Substitutions in a nanobody against a DUF2867 domain-containing protein

Target, a DUF2867 domain-containing protein from Actinomycetota: MEQLSYIDEHVIRIDAPPSRVWDGLRHYVDGFLRSAEHNALGFLLGARPRAGFAIGGVDPEMQLTLTGQHRFSRYELVFELAEARDGGTQLRAQTYADFPGLRGRIYRALVIGTRGHVVATNHILHSVKRQIVGKH

Starting nanobody, with both chains numbered sequentially: EVQLVESGGGLVQAGGSLRLSCAASGFTVSDNNSYWYRQAPGKEREWVAAIMFSGRTRYADSVKGRFTISRDNSKNTVYLQMNSLKPEDTAVYYCNVKEYVEDDKLEDYWGQGTQVTVSS

In silico complex, binder last:
Amino acid sequence: MEQLSYIDEHVIRIDAPPSRVWDGLRHYVDGFLRSAEHNALGFLLGARPRAGFAIGGVDPEMQLTLTGQHRFSRYELVFELAEARDGGTQLRAQTYADFPGLRGRIYRALVIGTRGHVVATNHILHSVKRQIVGKH
Amino acid sequence: EVQLVESGGGLVQAGGSLRLSCAASGFTVSDNNSYWYRQAPGKEREWVAAIMFSGRTRYADSVKGRFTISRDNSKNTVYLQMNSLKPEDTAVYYCNVKEYVEDDKLEDYWGQGTQVTVSS
């Protein structure tokens, strides 16, 4: 199986131990996957799985890998957890992807070149943090 | 202060081997994710290999099976063992570490690069 190319990495600190962050991450992903089954954008892109991602690997409290593909891209989103030196847990998200063909290259320019994937990745990280440290 | 210093580059014949080193100071390599990149003249910098703080590794397809990334925590150093070298591996090789600093911040540290030239 071909390995996907590394794109970038982002981090958020969550003021909770790794076990709590792990549970929150799993809860967020399960909810995201259920609601994303009805996502019109994923449907138009031809996402497989239909939710956009499937769980591809689990190393409890250490790493969660999501994988997926659609018409223009194959991708992985890898979450890693570690204790943060300033307290709590650092939750890192690494993006791996390829963009086959001319249509894939155009799509890459529109998403990576405009830094749209950065916004999306940080949205996920902040959403996980909100679930763990509660409501305001 | 943070420094990354690459070494071990040079001229080698096709089929040969080189071992690159990236010695770090000012932070702990094993707590962070480390990467090798390369840049050939007139081309964009491309990712080559990664070693995660967990010890997991990943490789670009073009080098898989020929290159091995590793680290020695006692020396605070990341390595790239390059075997079965080809002329297309000719490039300046860069070490990159994404250090967790505080809050929501990763700092990107880069070395100065080391030249690898593979003759046919």

Every structure and effect on binding reported here came from computation, not experiment.

Variant 1. Arg58Val replaced a CDR2 arginine that formed a salt bridge with target Glu76 and lay against Tyr96. Upon this substitution, the complex was predicted to form far less readily than with the parent sequence (the best design so far). No reliable pose emerged, perhaps because valine lacks both the charge and the reach.

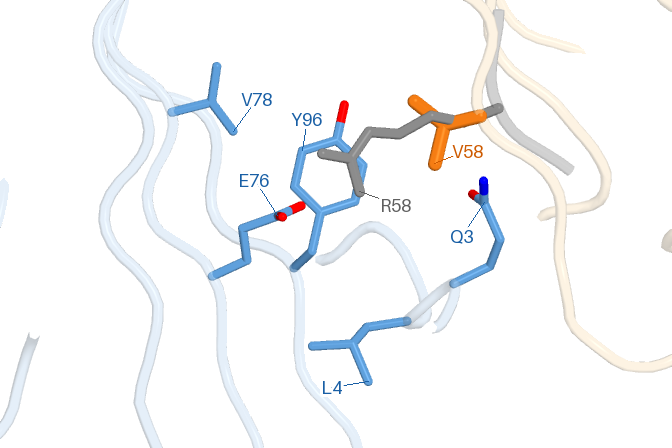
Arg58Val near target Glu76 and Tyr96, with the old side chain gray, the new one orange and target residues blue. Throughout, dashed lines are the polar contacts of just the one model drawn; the discussion ignores those that don't recur across predictions.

Variant 2. Lys105Gln and Leu106Ile altered CDR3, where the lysine grazed target Val11 and the leucine rested on Glu9, His10 and Val11. The pair sharply weakened predicted affinity. Both new residues kept those contacts, but binder Tyr100 lost target Ala84 and Asp86. Isoleucine's branching may have shifted the loop, though neither substitution was isolated.

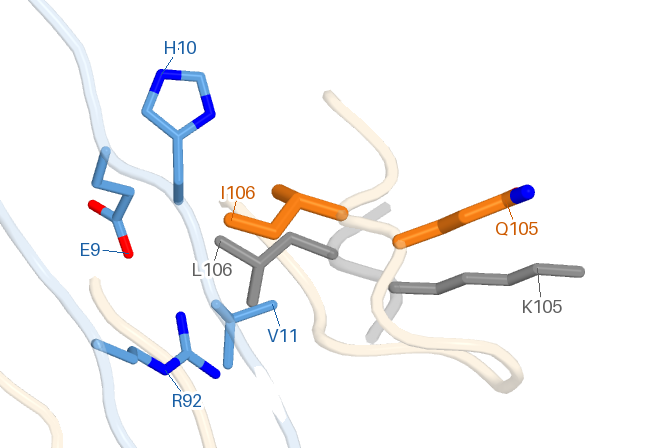
Leu106Ile and Lys105Gln beside target Glu9, His10 and Val11.

Variant 3. Tyr59Trp in CDR2 and Lys105His in CDR3 changed residues that only brushed target Gln3 and Val11, respectively. The binder was now predicted to bind more readily, and this became the parent sequence. Trp59 packed against Gln3, while His105 stayed peripheral. The larger ring may have helped, but the credit could not be divided.

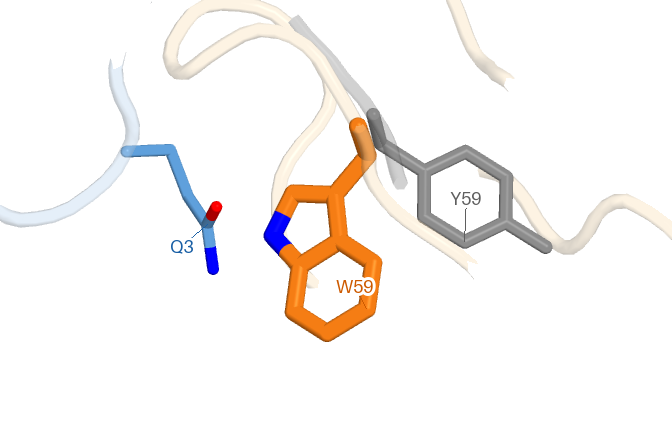
Tyr59Trp beside target Gln3.

Variant 4. Asn33Ser replaced a CDR1 residue hydrogen-bonded to target Glu9 and Glu80, and Arg56Thr a CDR2 residue that paired with target Asp59 and bonded to Gln63. With these in the binder, predicted affinity roughly held, and the parent sequence stayed. Ser33 bonded to Glu9 and Gln94, and Thr56 kept the Gln63 bond without the salt bridge. Gains and losses may have cancelled.

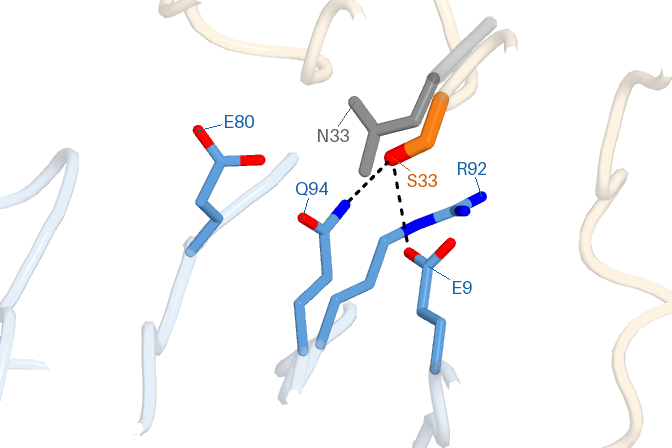
Asn33Ser among target Glu9, Glu80, Arg92 and Gln94.

Variant 5. Trp59Ser and Tyr100Glu removed the ring on target Gln3 and a CDR3 ring that contacted target Val11, Ala84, Arg85, Asp86 and Gln90. The complex was predicted to form far less readily, and the binder could not be placed with confidence. Lost aromatic packing and a new negative charge near Asp86 were plausible causes.

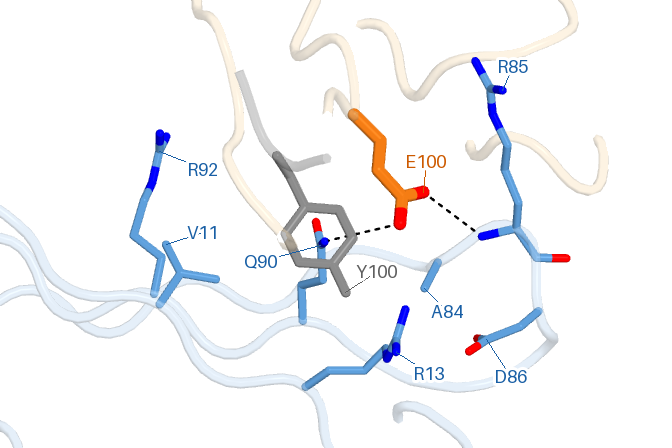
Tyr100Glu among target Val11, Ala84, Asp86 and Gln90.

Variant 6. Trp59Tyr restored the original residue beside target Gln3, and Lys98Met replaced a CDR3 lysine that lay against target Tyr6 and bonded through its backbone to Arg92. Together they greatly weakened predicted affinity, leaving no dependable pose. Methionine has similar bulk, so losing the positive charge near target Glu9 may have contributed.

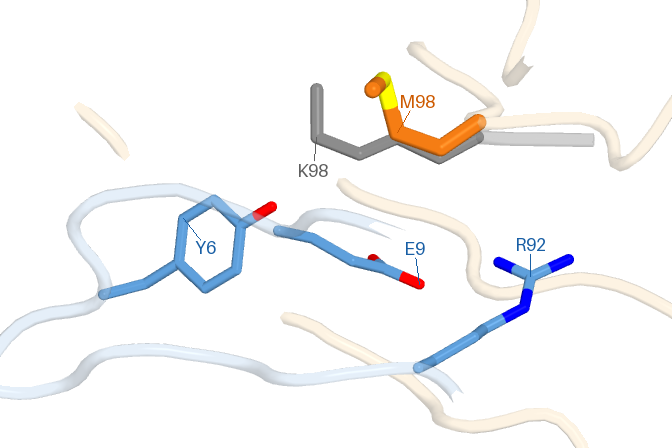
Lys98Met near target Tyr6, Glu9 and Arg92.

Variant 7. Glu102Gln neutralized a CDR3 charge near target Asp86, and Leu106Pro replaced the leucine on target Glu9, His10 and Val11. The binder was now expected to bind far less readily, and its position was uncertain. Any relief of charge repulsion may have been outweighed by proline constraining the backbone and covering less surface.

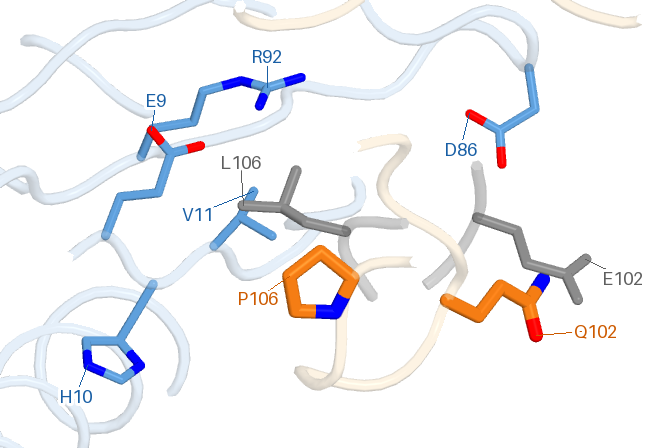
Leu106Pro and Glu102Gln with target Glu9, His10, Val11 and Asp86.

Variant 8. Leu106Arg alone put a charge where leucine had covered target Glu9, His10 and Val11. Predicted affinity fell steeply. Arg106 formed a salt bridge with target Asp8 and bonded to the Glu9 backbone, but the packing vanished, and binder Asn32 and Lys98 lost their bonds to target Arg92. The new ion pair apparently could not replace a close nonpolar fit.

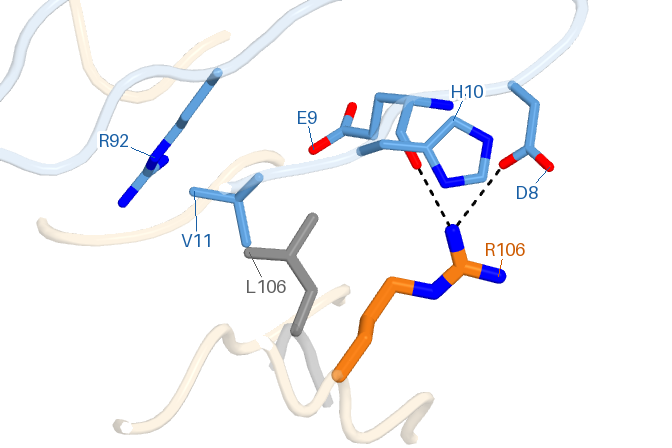
Leu106Arg near target Asp8, Glu9, His10 and Val11.

Variant 9. Leu106Tyr placed a polar ring on the same stretch of target strand. Upon this change, the modelled complex formed far less readily. Tyr106 bonded to the target Glu9 backbone but retained packing only with Val11, and binder Lys98 lost target Tyr6. The ring probably fitted the site poorly.

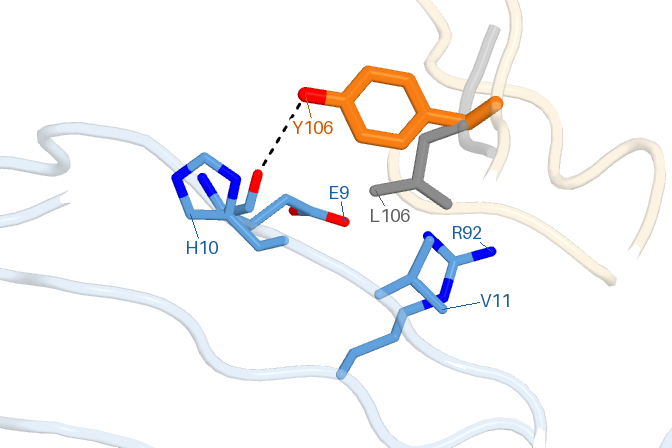
Leu106Tyr beside target Glu9, His10 and Val11.

Variant 10. Trp59Tyr and His105Arg changed the residue packed against target Gln3 and the one grazing target Val11. The combination weakened predicted affinity. Tyr59 offered a backbone hydrogen bond to Gln3 in place of packing, and Arg105 remained marginal. This was consistent with a benefit from tryptophan, although position 105 again changed alongside it.

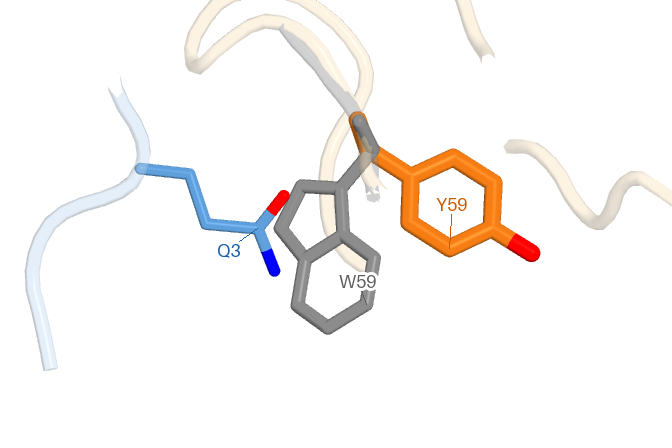
Trp59Tyr beside target Gln3.

Variant 11. Arg58Tyr exchanged the arginine on target Glu76 and Tyr96 for an aromatic residue. The binder was now predicted to bind far less readily. Tyr58 still lay against Tyr96 and bonded to target Gln63, but the salt bridge was gone, and binder Trp59 lost its packing on target Gln3. Together with the valine result, this suggested that the charge pair mattered.

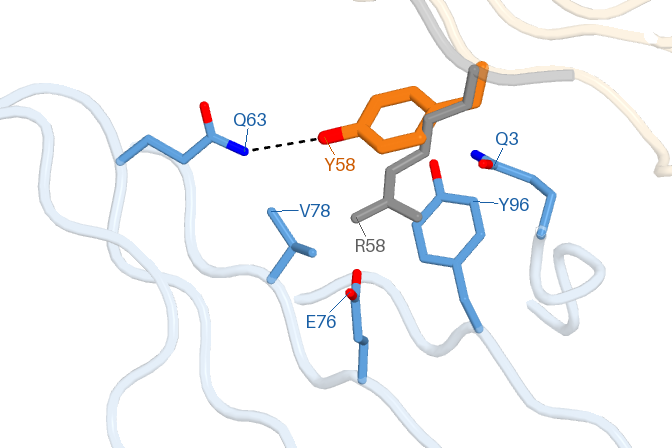
Arg58Tyr among target Gln63, Glu76 and Tyr96.

Variant 12. Leu106Phe put a nonpolar ring in place of the leucine on target Glu9, His10 and Val11. Predicted affinity fell, though less than with tyrosine or arginine. Phe106 kept those contacts and reached target Arg92, while binder Lys98 lost target Tyr6. Nonpolar character seemed to suit the site, but the extra bulk may have disturbed neighboring residues.

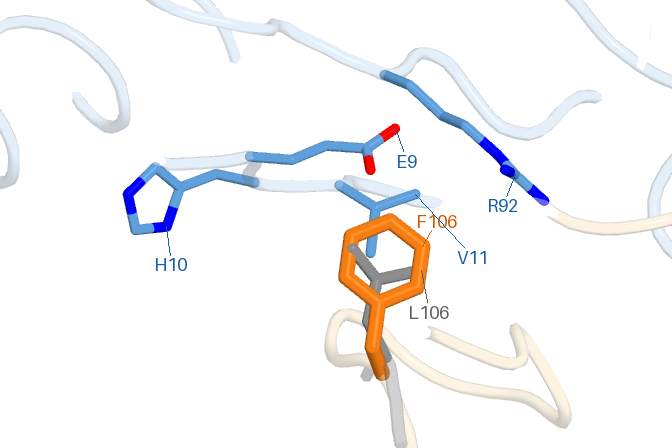
Leu106Phe with target Glu9, His10, Val11 and Arg92.

Variant 13. Asn33Ser shortened the residue bonded to target Glu9 and Glu80, and Phe53Leu replaced a CDR2 ring lying on target Glu80 and Ala82. The complex was predicted to form more readily, and this became the parent sequence. Ser33 bonded to Glu9 and Arg92, while Leu53 packed against Glu80 and Arg92 and made a backbone bond to Glu80. As in variant 4, binder Tyr35, Trp47 and Met52 gained target Gln94, Tyr96 and Val78, respectively. The smaller side chains may have let the binder settle closer to the sheet.

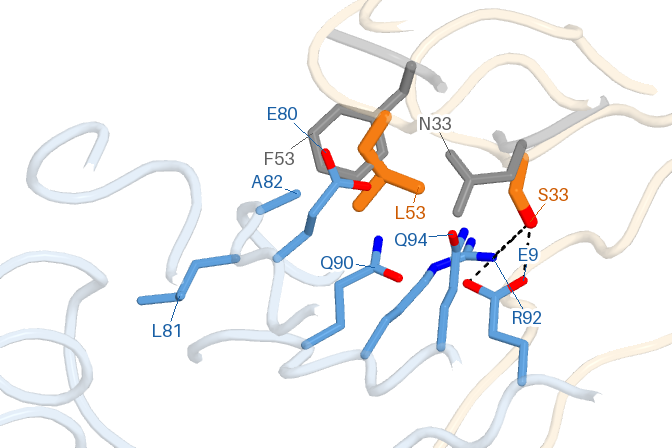
Phe53Leu and Asn33Ser among target Glu9, Glu80, Ala82 and Arg92.

Variant 14. Lys98Trp replaced the lysine that now lay against target Tyr6 and Glu9 and bonded through its backbone to Arg92. It greatly weakened predicted affinity, and no trustworthy pose was found. The indole may have been too bulky, and like methionine it carried no positive charge to complement Glu9.

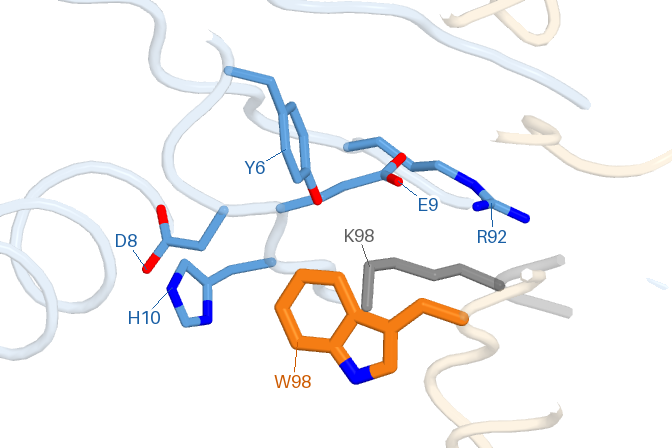
Lys98Trp, laid onto the earlier design's pose, near target Tyr6, Glu9 and Arg92.

Variant 15. Arg56Thr returned on its own, at a point when the arginine bonded only to target Gln63 and no longer paired with Asp59. The binder was now predicted to bind more readily, and the substitution entered the parent sequence. Thr56 kept the Gln63 bond, so the contacts did not explain the gain. A shorter side chain might make that bond at less cost in flexibility.

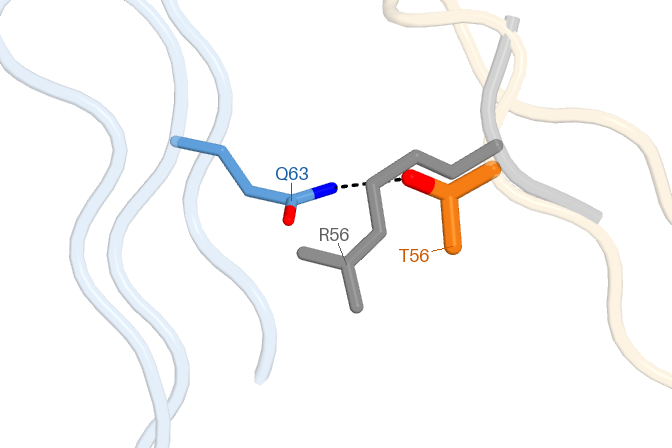
Arg56Thr beside target Gln63.

Variant 16. Leu53Phe and Trp59Tyr reverted the leucine on target Glu80 and Arg92 and the tryptophan, which by now only skimmed target Leu4. With both in the binder, predicted affinity fell steeply. Phe53 kept the backbone bond to Glu80 but packed against Ala82 instead, and Tyr59 made only glancing contacts. Binder Asp31 and Ser33 lost their bonds to target Arg92, a possible cause that could not be assigned to either reversion alone.

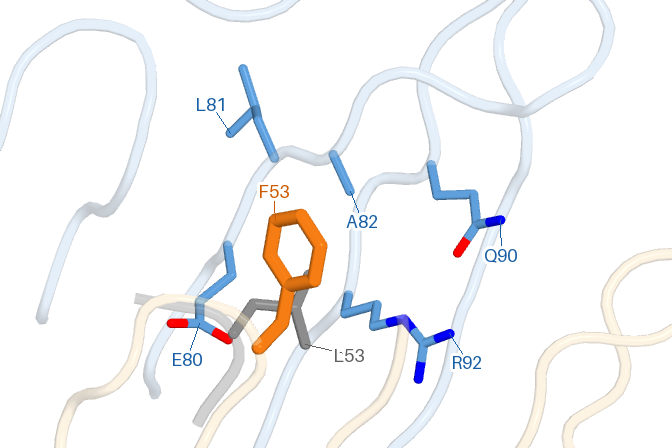
Leu53Phe among target Glu80, Ala82 and Arg92.

Variant 17. Ser33Asp changed the serine bonded to target Glu9 and Arg92, and Asp103Trp a CDR3 aspartate that bonded through its backbone to target Asp86 despite their like charges. The complex was predicted to form far less readily, with no credible pose. Asp33 may have repelled Glu9, or the tryptophan may have crowded the loop.

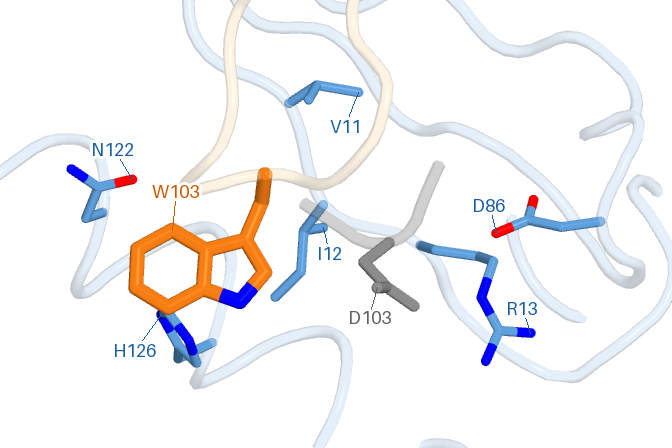
Asp103Trp, laid onto the earlier design's pose, near target Val11, Ile12, Arg13 and Asp86.

Variant 18. Tyr35Ala removed a CDR1 ring that packed against target Tyr6 and hydrogen-bonded to Tyr6, Glu9 and Gln94. The substitution weakened predicted affinity. Ala35 made no lasting contact, and binder Asp31 and Ser33 lost target Arg92. The tyrosine probably both gripped the target and steadied its neighbors.

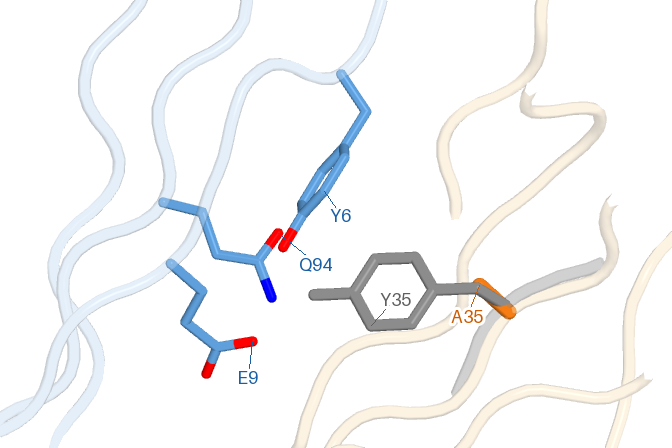
Tyr35Ala near target Tyr6, Glu9 and Gln94.

The best design was variant 15, carrying Asn33Ser, Phe53Leu, Arg56Thr, Tyr59Trp and Lys105His. It was predicted to bind far better than the starting nanobody, with a confidently modelled interface.

Final sequence: EVQLVESGGGLVQAGGSLRLSCAASGFTVSDNSSYWYRQAPGKEREWVAAIMLSGTTRWADSVKGRFTISRDNSKNTVYLQMNSLKPEDTAVYYCNVKEYVEDDHLEDYWGQGTQVTVSS

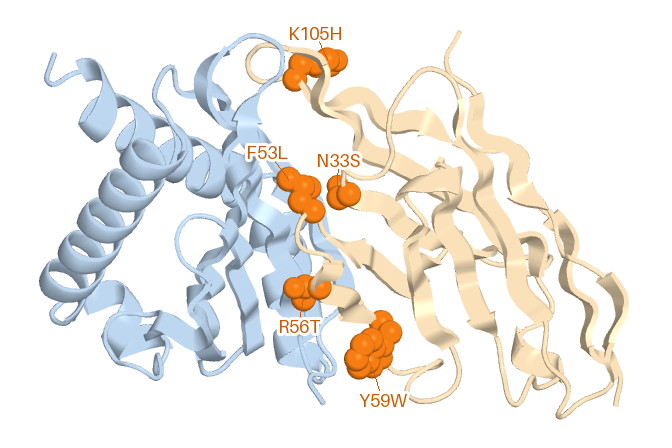
The final complex, with the target pale blue, the binder pale orange and side chains that differ from the start as orange spheres.

The predictions favored a binder that covered the target's strands with closely fitted side chains. Single substitutions gave the clearest support for binder Arg58, paired with target Glu76; Leu106, on target Glu9, His10 and Val11; Lys98, beside target Glu9; Tyr35, on target Tyr6; and a short polar Thr56, bonded to target Gln63. Paired substitutions pointed less firmly to a small, neutral Ser33 and an aliphatic Leu53 around target Arg92, an aromatic Tyr100 between target Val11 and Asp86, and Trp59 with His105 at the margins.

The predictions disfavored removing the positive charge at binder position 58 or 98, stripping the ring from position 35, and putting a ring or charge at position 106. Acidic residues at binder positions 33 and 100, near target acids, were also suspect, though never tried alone. New hydrogen bonds or salt bridges did not rescue variants that gave up the packing at position 106 or the charge pair at position 58.